The target is the iron-only hydrogenase system regulator from Clostridium.

Target sequence: MQTTIMAISIDSRNIHAPEVQTILTKYGCIIKTRLGLHEVQTETCSQVGLILLHICSDSSEIESLEKELTEVKGVNVKHMIL

Starting minibinder sequence: DIPLVLKIDSDVARLAYGEITERIARRLARTLGRLAGSKNMRIDIQAFDGKRLLLRILALVIKRDGRVHVTLRIFKFVDGKVYEQIFAFTFPDN

Computed backbone of the complex, before any changes:
């Protein structure tokens, strides 16, 4: 079983954020750990949110997940297979 | 930083499947402080077994006066019940 770390960046005001949550729920069985990181500032106008996923699965589901996430506007995705 | 993420994942697994101890919580808090870099951060960690949520950690990292203050709210989910523990740590900012 390979281990993958996936990084997802989303502007905090992105109107497509619910689509990301729906996709993550769809692939919930392969996600072991989810880290949401949000910078805390006195000004919040352009804050980018970061989600890090620890995924335990073989490559086909990872490719499907990444493809679906990449198709969401304003969302950037990268992964590393360990 | 991949090494920090792997350390976080390991400690989260220990908390999710084992006993919540101050030693593991402190180690995790230090790593989260390092992950935040120079920034103040809210960090939401969720650990799963399949689609079942085992553990949620809400962390607040505040960098102030050359120190790093980390508060962890740890929620453990067992048989439909939620158990909460709160830890607060302070580290040098280096």
């Amino acid at each position: 079983m390979q281990t993958t770390i996936m990084a997802i960046s989303i502007d905090s005001r992105n109107i497509h954020a619910p689509e990301v949550q729906t996709i993550l729920t769809k692939y919930g069985c392969i996600i072991k750990t989810r880290l949401g990181l949000h910078e805390v500032q006195t000004e919040t106008c352009s804050q980018v949110g970061l989600i890090l996923l620890h995924i335990c699965s073989d490559s086909s589901e990872i490719e499907s997940l990444e493809k679906e996430l990449t198709e969401v506007k304003g969302v950037n995705v990268k992964h590393m297979i360990l | 930083d991949i090494p920090l993420v792997l350390k976080i994942d390991s400690d989260v697994a220990r908390l999710a499947y084992g006993e919540i101890t101050e030693r593991i919580a402190r180690r995790l808090a230090r790593t989260l402080g390092r992950l935040a870099g120079s920034k103040n951060m809210r960090i939401d960690i969720q650990a799963f077994d399949g689609k079942r949520l085992l553990l949620r950690i809400l962390a607040l990292v505040i960098k102030r006066d050359g120190r790093v203050h980390v508060t962890l709210r740890i929620f453990k989910f067992v048989d439909g019940k939620v158990y909460e523990q709160i830890f607060a740590f302070t580290f040098p900012d280096n």

All structures and binding effects described here are computed, not measured.

## Round 1

Binding is evaluated for I to D at position 2 with Q to E at position 46, which together are predicted to hurt binding. In the binder's first helix, I2 grazes target I5 and M80, whereas D2 makes no stable contact. On the binder's first strand, E46 keeps the backbone hydrogen bond to target R34, but nearby R42 loses its packing against target V40. Either substitution could be responsible, and the starting sequence remains the working design.

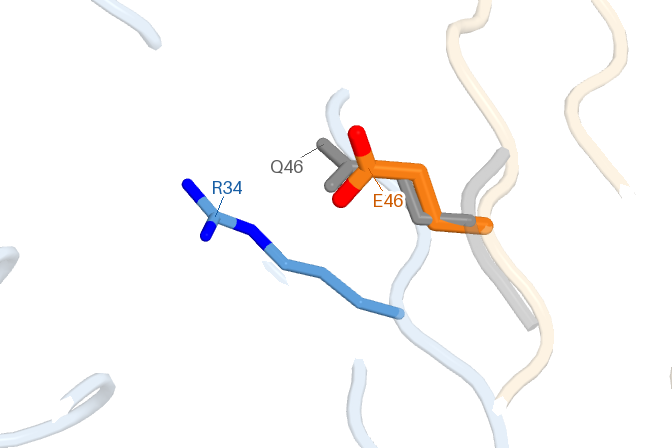
Q to E at position 46 beside target R34, with the old side chain in gray, the new one in orange and target residues in blue. These views use one predicted model apiece and draw its polar contacts as dashes; a bond that most other predictions lack is treated as absent in the text.

## Round 2

Introducing M to V at position 41 leaves predicted affinity about unchanged. On the first strand, M41 packs against target L37, H38 and E39, and the shorter valine no longer reaches E39. Binder L35 and I43 gain contact with target L35, which may compensate. The substitution is not kept.

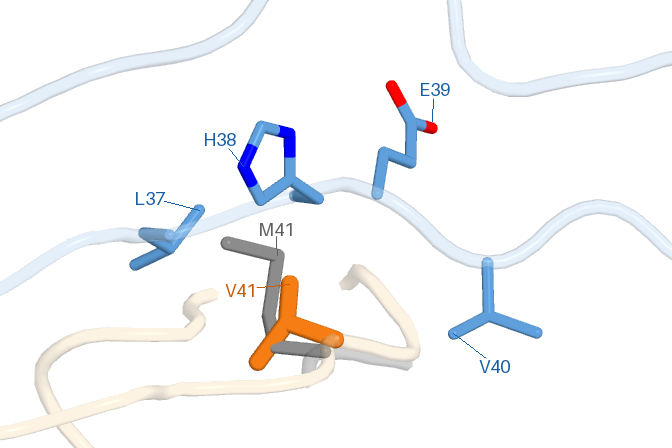
M to V at position 41, with target L37, H38, E39 and V40.

## Round 3

Bearing Q to N at position 46 and K to Q at position 51, the binder is predicted to bind with similar strength. N46 preserves the backbone bond to target R34. In a binder loop, K51 rests against target G28 and C29, while Q51 touches only C29. Neither substitution is retained.

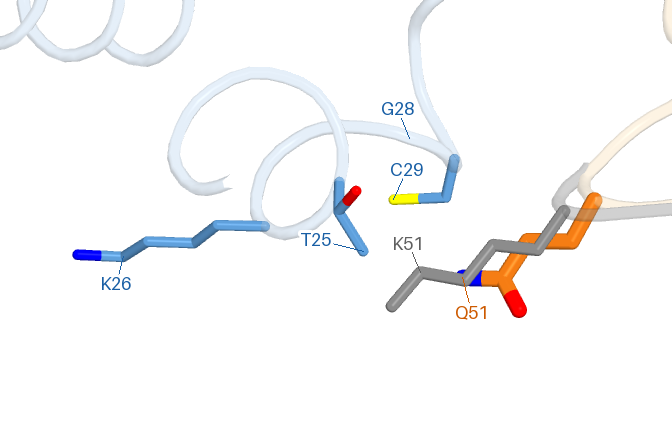
K to Q at position 51, with target T25, K26, G28 and C29.

## Round 4

Binding is evaluated for I to F at position 2 with Q to R at position 46, which neither help nor hurt predicted binding as a pair. F2 turns a glancing contact with target I5 and M80 into packing. R46 keeps its backbone bond to target R34 but brings a like charge close to it. These effects may cancel, or both may be small. The working design is unchanged.

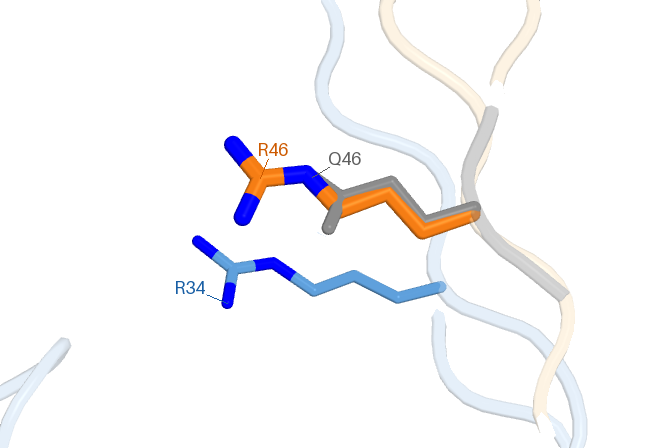
Q to R at position 46, with target R34.

## Round 5

Introducing I to W at position 8 decreases predicted affinity. In the first helix, I8 packs against target L35. Tryptophan keeps that contact and also reaches target T33, but L35 in the binder's second helix loses contact with target L37. The bulky ring may disturb the neighbouring packing, and it is discarded.

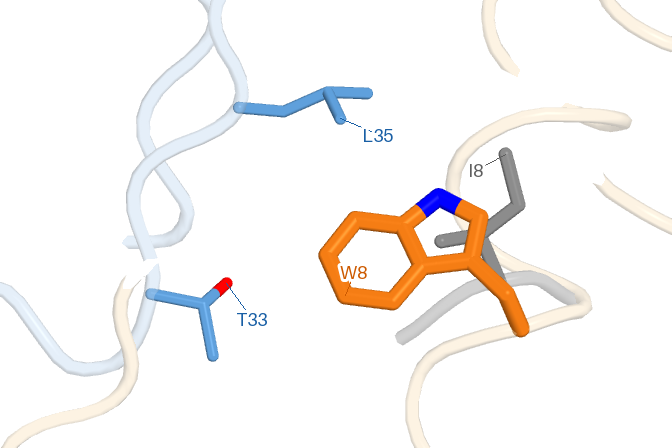
I to W at position 8, with target T33 and L35.

## Round 6

Bearing D to Y at position 44, the binder is predicted to bind less strongly. Both residues pair with target G36 through the backbone of the first strand. Elsewhere, binder V5 gains contact with target L52, while binder I43 loses target L37. The local contacts do not explain the decline, and D44 stays.

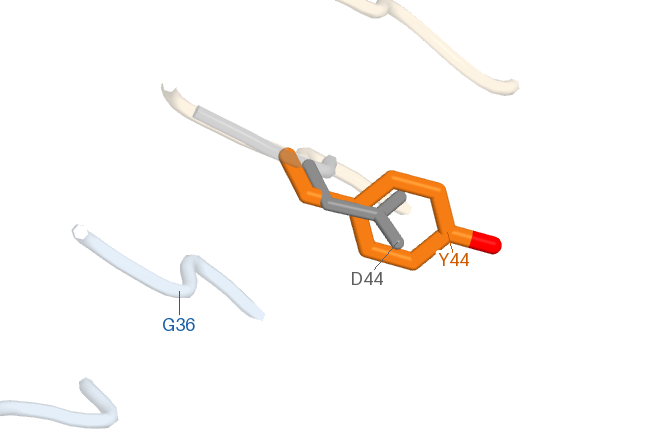
D to Y at position 44, with target G36.

## Round 7

Binding is evaluated for N to Q at position 40 with D to S at position 44, which together hurt modelled binding. In the loop before the first strand, Q40 keeps the backbone bond and packing with target V40, and S44 still pairs with target G36. Binder S38 replaces K39 against target E39, and binder I43 gains target L35. Losing D44 again is a possible cause, though it is not isolated here. Both substitutions are dropped.

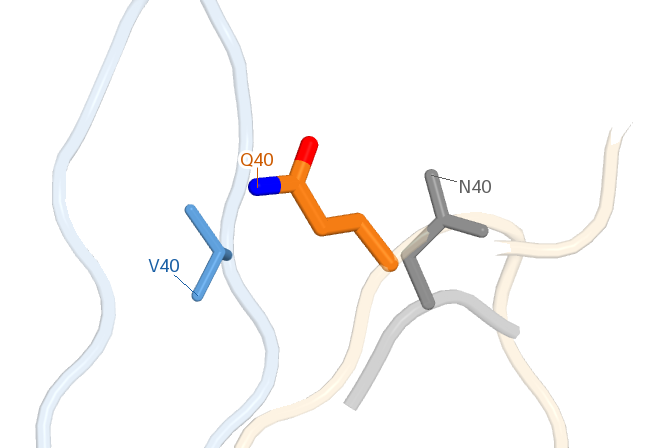
N to Q at position 40, with target V40.

## Round 8

Introducing L to I at position 6 and V to A at position 12 greatly decreases predicted affinity. In the first helix, L6 packs against target L82, whereas I6 lies against target I5 and H54. A12 loses the light contact that V12 makes with target T33. Binder D9 also loses its hydrogen bond to target H54, and binder L35 leaves target L37, although Q46 gains packing on target R34. These scattered changes suggest that the binder sits differently, and the pair is rejected.

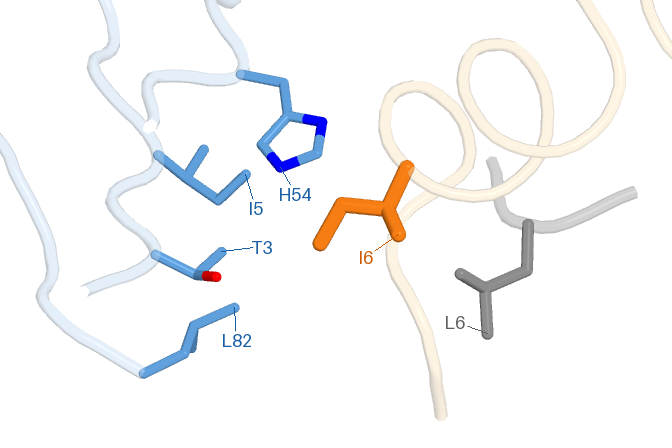
L to I at position 6, with the old binder laid onto the new pose and target T3, I5, H54 and L82 drawn.

## Round 9

Bearing Q to N at position 46 and A to V at position 47, the binder is predicted to bind more strongly. N46 retains the backbone bond to target R34, and V47, like alanine, only brushes target K32 and T33. Binder L6 gains packing against target I5. Valine favors strand conformations and may steady this segment, but neither substitution is tested alone. This variant becomes the working design.

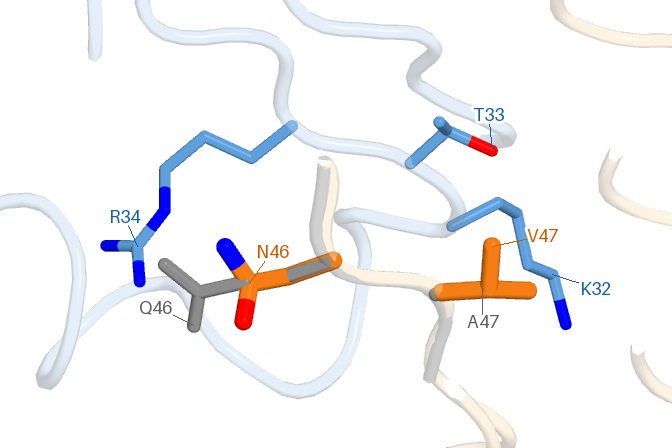
Q to N at position 46 and A to V at position 47, with target K32, T33 and R34.

## Round 10

Binding is evaluated for R to Q at position 14, which has little effect on predicted binding. Neither residue makes a lasting target contact from this part of the first helix, which probably explains why the charge is dispensable. The working design keeps R14.

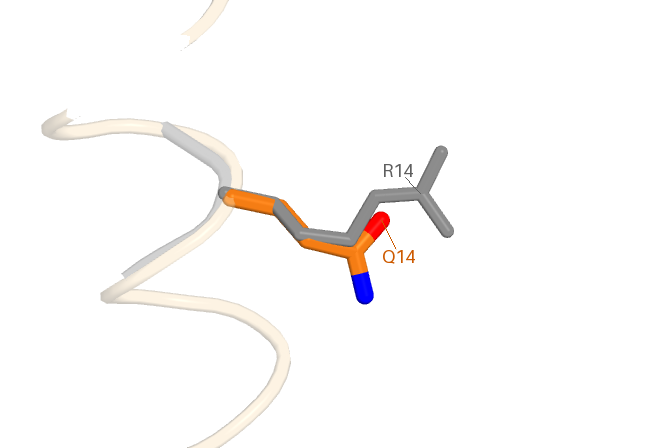
R to Q at position 14, with no target residue close enough to be drawn.

## Round 11

Introducing D to L at position 44 and N to Q at position 46 sharply decreases predicted affinity. The backbone bonds to target G36 and R34 persist, but binder I8 loses contact with target L35 as binder I43 gains it. Every replacement of D44 has now accompanied a decline, which suggests a role for aspartate that its contacts do not reveal. The return to Q46 may also contribute, and neither change is kept.

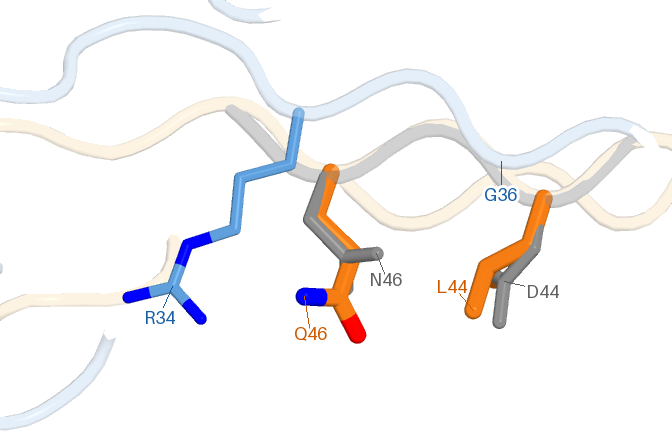
D to L at position 44 and N to Q at position 46, with target R34 and G36.

## Round 12

Bearing K to R at position 39 and I to V at position 45, the binder is expected to bind about as strongly. In the loop, R39 packs against target E39 as lysine does. On the strand, V45 remains branched and hydrophobic and still packs against target L35. These conservative substitutions appear tolerated but are not adopted.

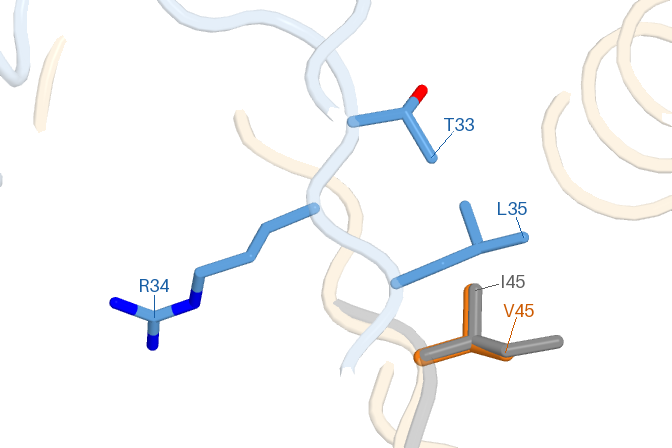
I to V at position 45, with target T33, R34 and L35.

## Round 13

Binding is evaluated for I to M at position 8 with V to H at position 47, which together hurt predicted binding. The flexible M8 only skims target L35, while H47 replaces valine's faint contacts with a hydrogen bond to target T33. Binder I43 gains target L35, and binder L6 loses target I5. The new bond apparently does not make up for looser hydrophobic packing, and the pair is dropped.

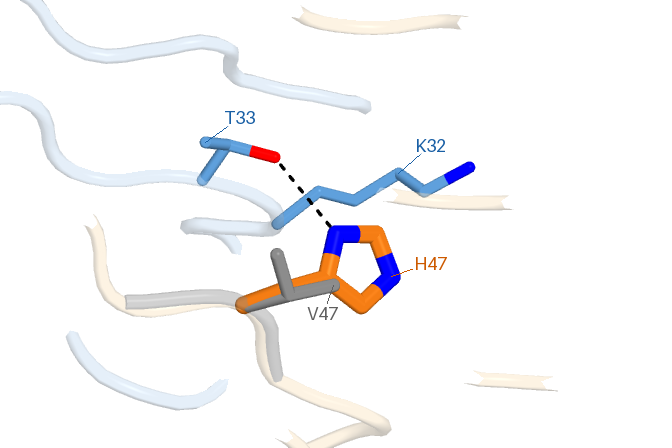
V to H at position 47, with target K32 and T33.

## Round 14

Introducing I to M at position 2 and K to F at position 39 leaves computed affinity essentially unchanged. I2 packs against target M80 in the working design, and M2 also reaches target I5. F39 still lies against target E39, suggesting that a positive charge is not essential there. Neither substitution is carried forward.

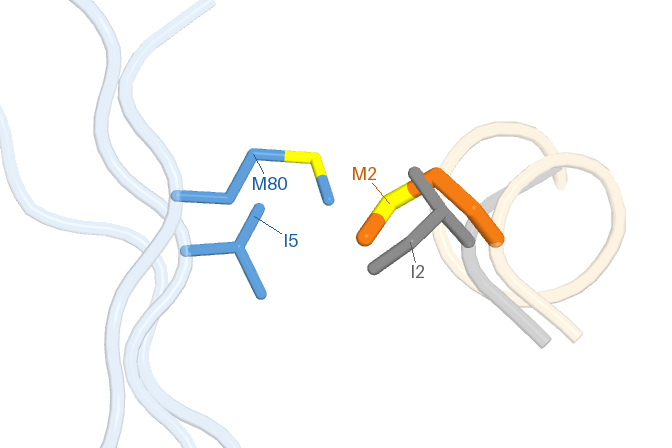
I to M at position 2, with target I5 and M80.

## Round 15

Bearing R to Q at position 42 and V to G at position 47, the binder is predicted to bind more weakly. Q42 keeps the backbone bond to target H38 and packs against target V40. G47 loses the light contact with target T33, and binder L6 again loses target I5. Glycine may loosen the strand, although its effect is not isolated. The working design stands.

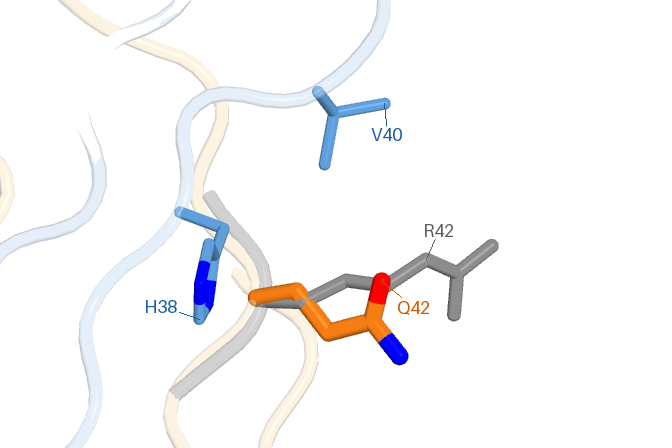
R to Q at position 42, with target H38 and V40.

## Round 16

Binding is evaluated for L to Y at position 6 with I to D at position 45, which severely hurt predicted binding. Beforehand, L6 packs against target I5 and L82, and I45 against target L35. The variant has no reliably modelled placement, so its contacts cannot be read. A charge facing leucine and a larger ring at position 6 are both plausible causes. The variant is rejected.

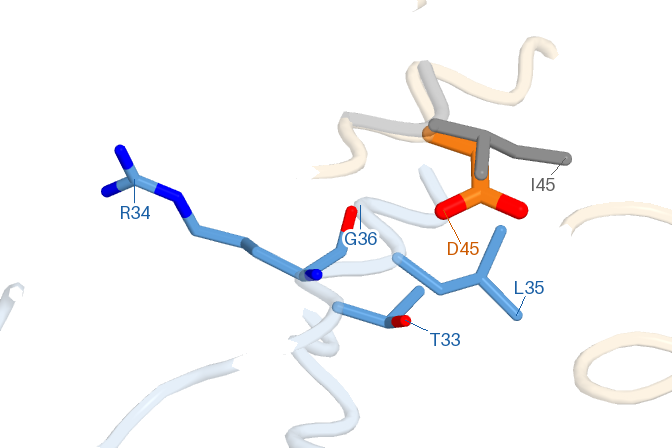
I to D at position 45, with target T33, R34, L35 and G36.

## Round 17

Introducing I to L at position 8 greatly decreases predicted affinity. L8 still packs against target L35, which binder I43 now also contacts, while binder L6 loses target I5. These modest shifts do not account for so large an effect. Together with the tryptophan and methionine variants, the result suggests that isoleucine's shape matters beyond its hydrophobicity. I8 is retained.

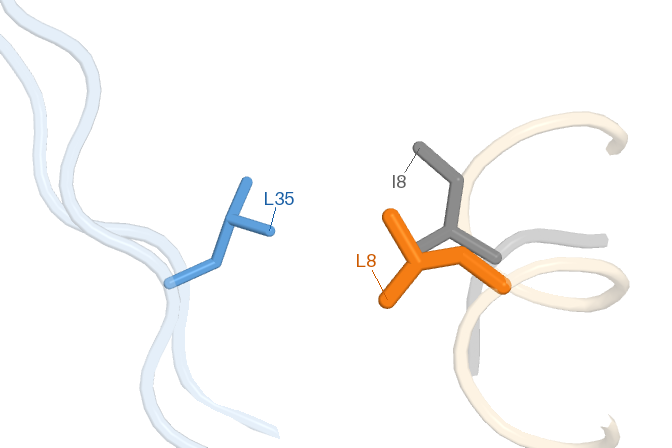
I to L at position 8, with target L35.

## Round 18

Bearing R to Y at position 42 and F to S at position 48, the binder is predicted to bind with about the same strength. Y42 keeps the backbone bond to target H38 and adds packing against it. Further along the strand, S48 keeps the backbone bond to target K32 but loses phenylalanine's packing there. Binder I43 and K51 lose target L37 and C29, respectively. The preserved strand pairing may explain the tolerance. Neither substitution is kept.

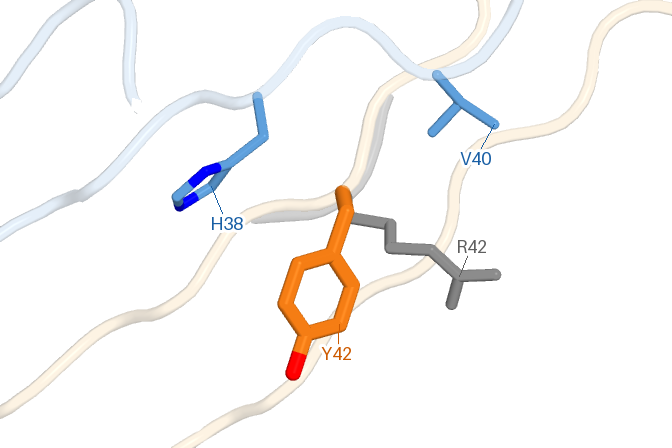
R to Y at position 42, with target H38 and V40.

## Round 19

Binding is evaluated for D to F at position 9, which is predicted to help binding. In the first helix, D9 hydrogen-bonds to target T33 and H54 and packs against H54. F9 gives up those bonds and packs against target I5, T33, L53 and H54. An aromatic ring probably suits this partly hydrophobic patch better than a carboxylate, which is costly to remove from water. The substitution joins the working design.

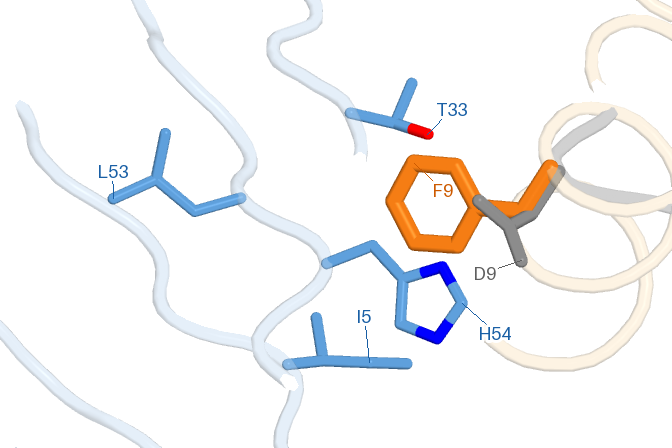
D to F at position 9, with target I5, T33, L53 and H54.

## Final design

The best design carries D to F at position 9, Q to N at position 46 and A to V at position 47. It is predicted to bind more strongly than the starting design, and its interface is modelled with confidence.

Final sequence: DIPLVLKIFSDVARLAYGEITERIARRLARTLGRLAGSKNMRIDINVFDGKRLLLRILALVIKRDGRVHVTLRIFKFVDGKVYEQIFAFTFPDN

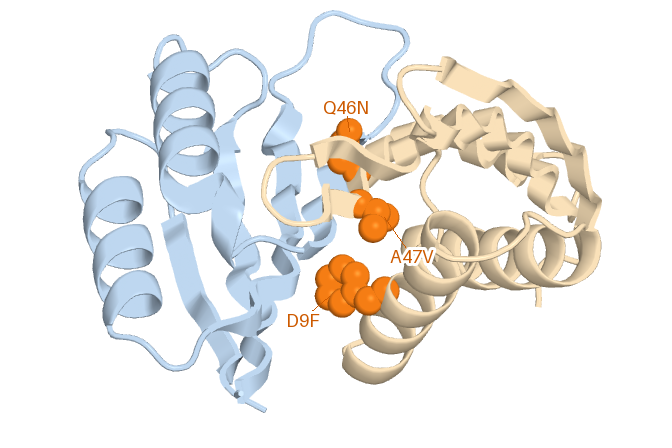
The final complex, with the target in pale blue, the binder in pale orange and side chains that differ from the start as orange spheres.

## What the predictions favor

The predictions favor a binder that pairs a strand with the target and lays a hydrophobic helix face beside it. Binder positions 40, 42, 44, 46 and 48 form backbone bonds to target V40, H38, G36, R34 and K32, respectively. Their side chains can still matter: aspartate is preferred at 44, and the combination of N46 and V47 is favorable. Between them, M41, I43 and I45 cover target L37 and L35, with valine tolerated at 41 and 45.

On the helix, the predictions favor isoleucine at position 8 against target L35 and phenylalanine at 9 against target I5, T33, L53 and H54. Leucine at 6, against target I5 and L82, is best retained, although it is only replaced alongside other changes. Position 2 accepts several hydrophobic residues near target M80, and positions 14 and 39 appear permissive.

The clearest changes to avoid are leucine or tryptophan at position 8 and tyrosine at 44. Aspartate at 2 or 45, serine or leucine at 44, and glycine or histidine at 47 are also suspect, though each appears only in a paired substitution with weaker predicted binding.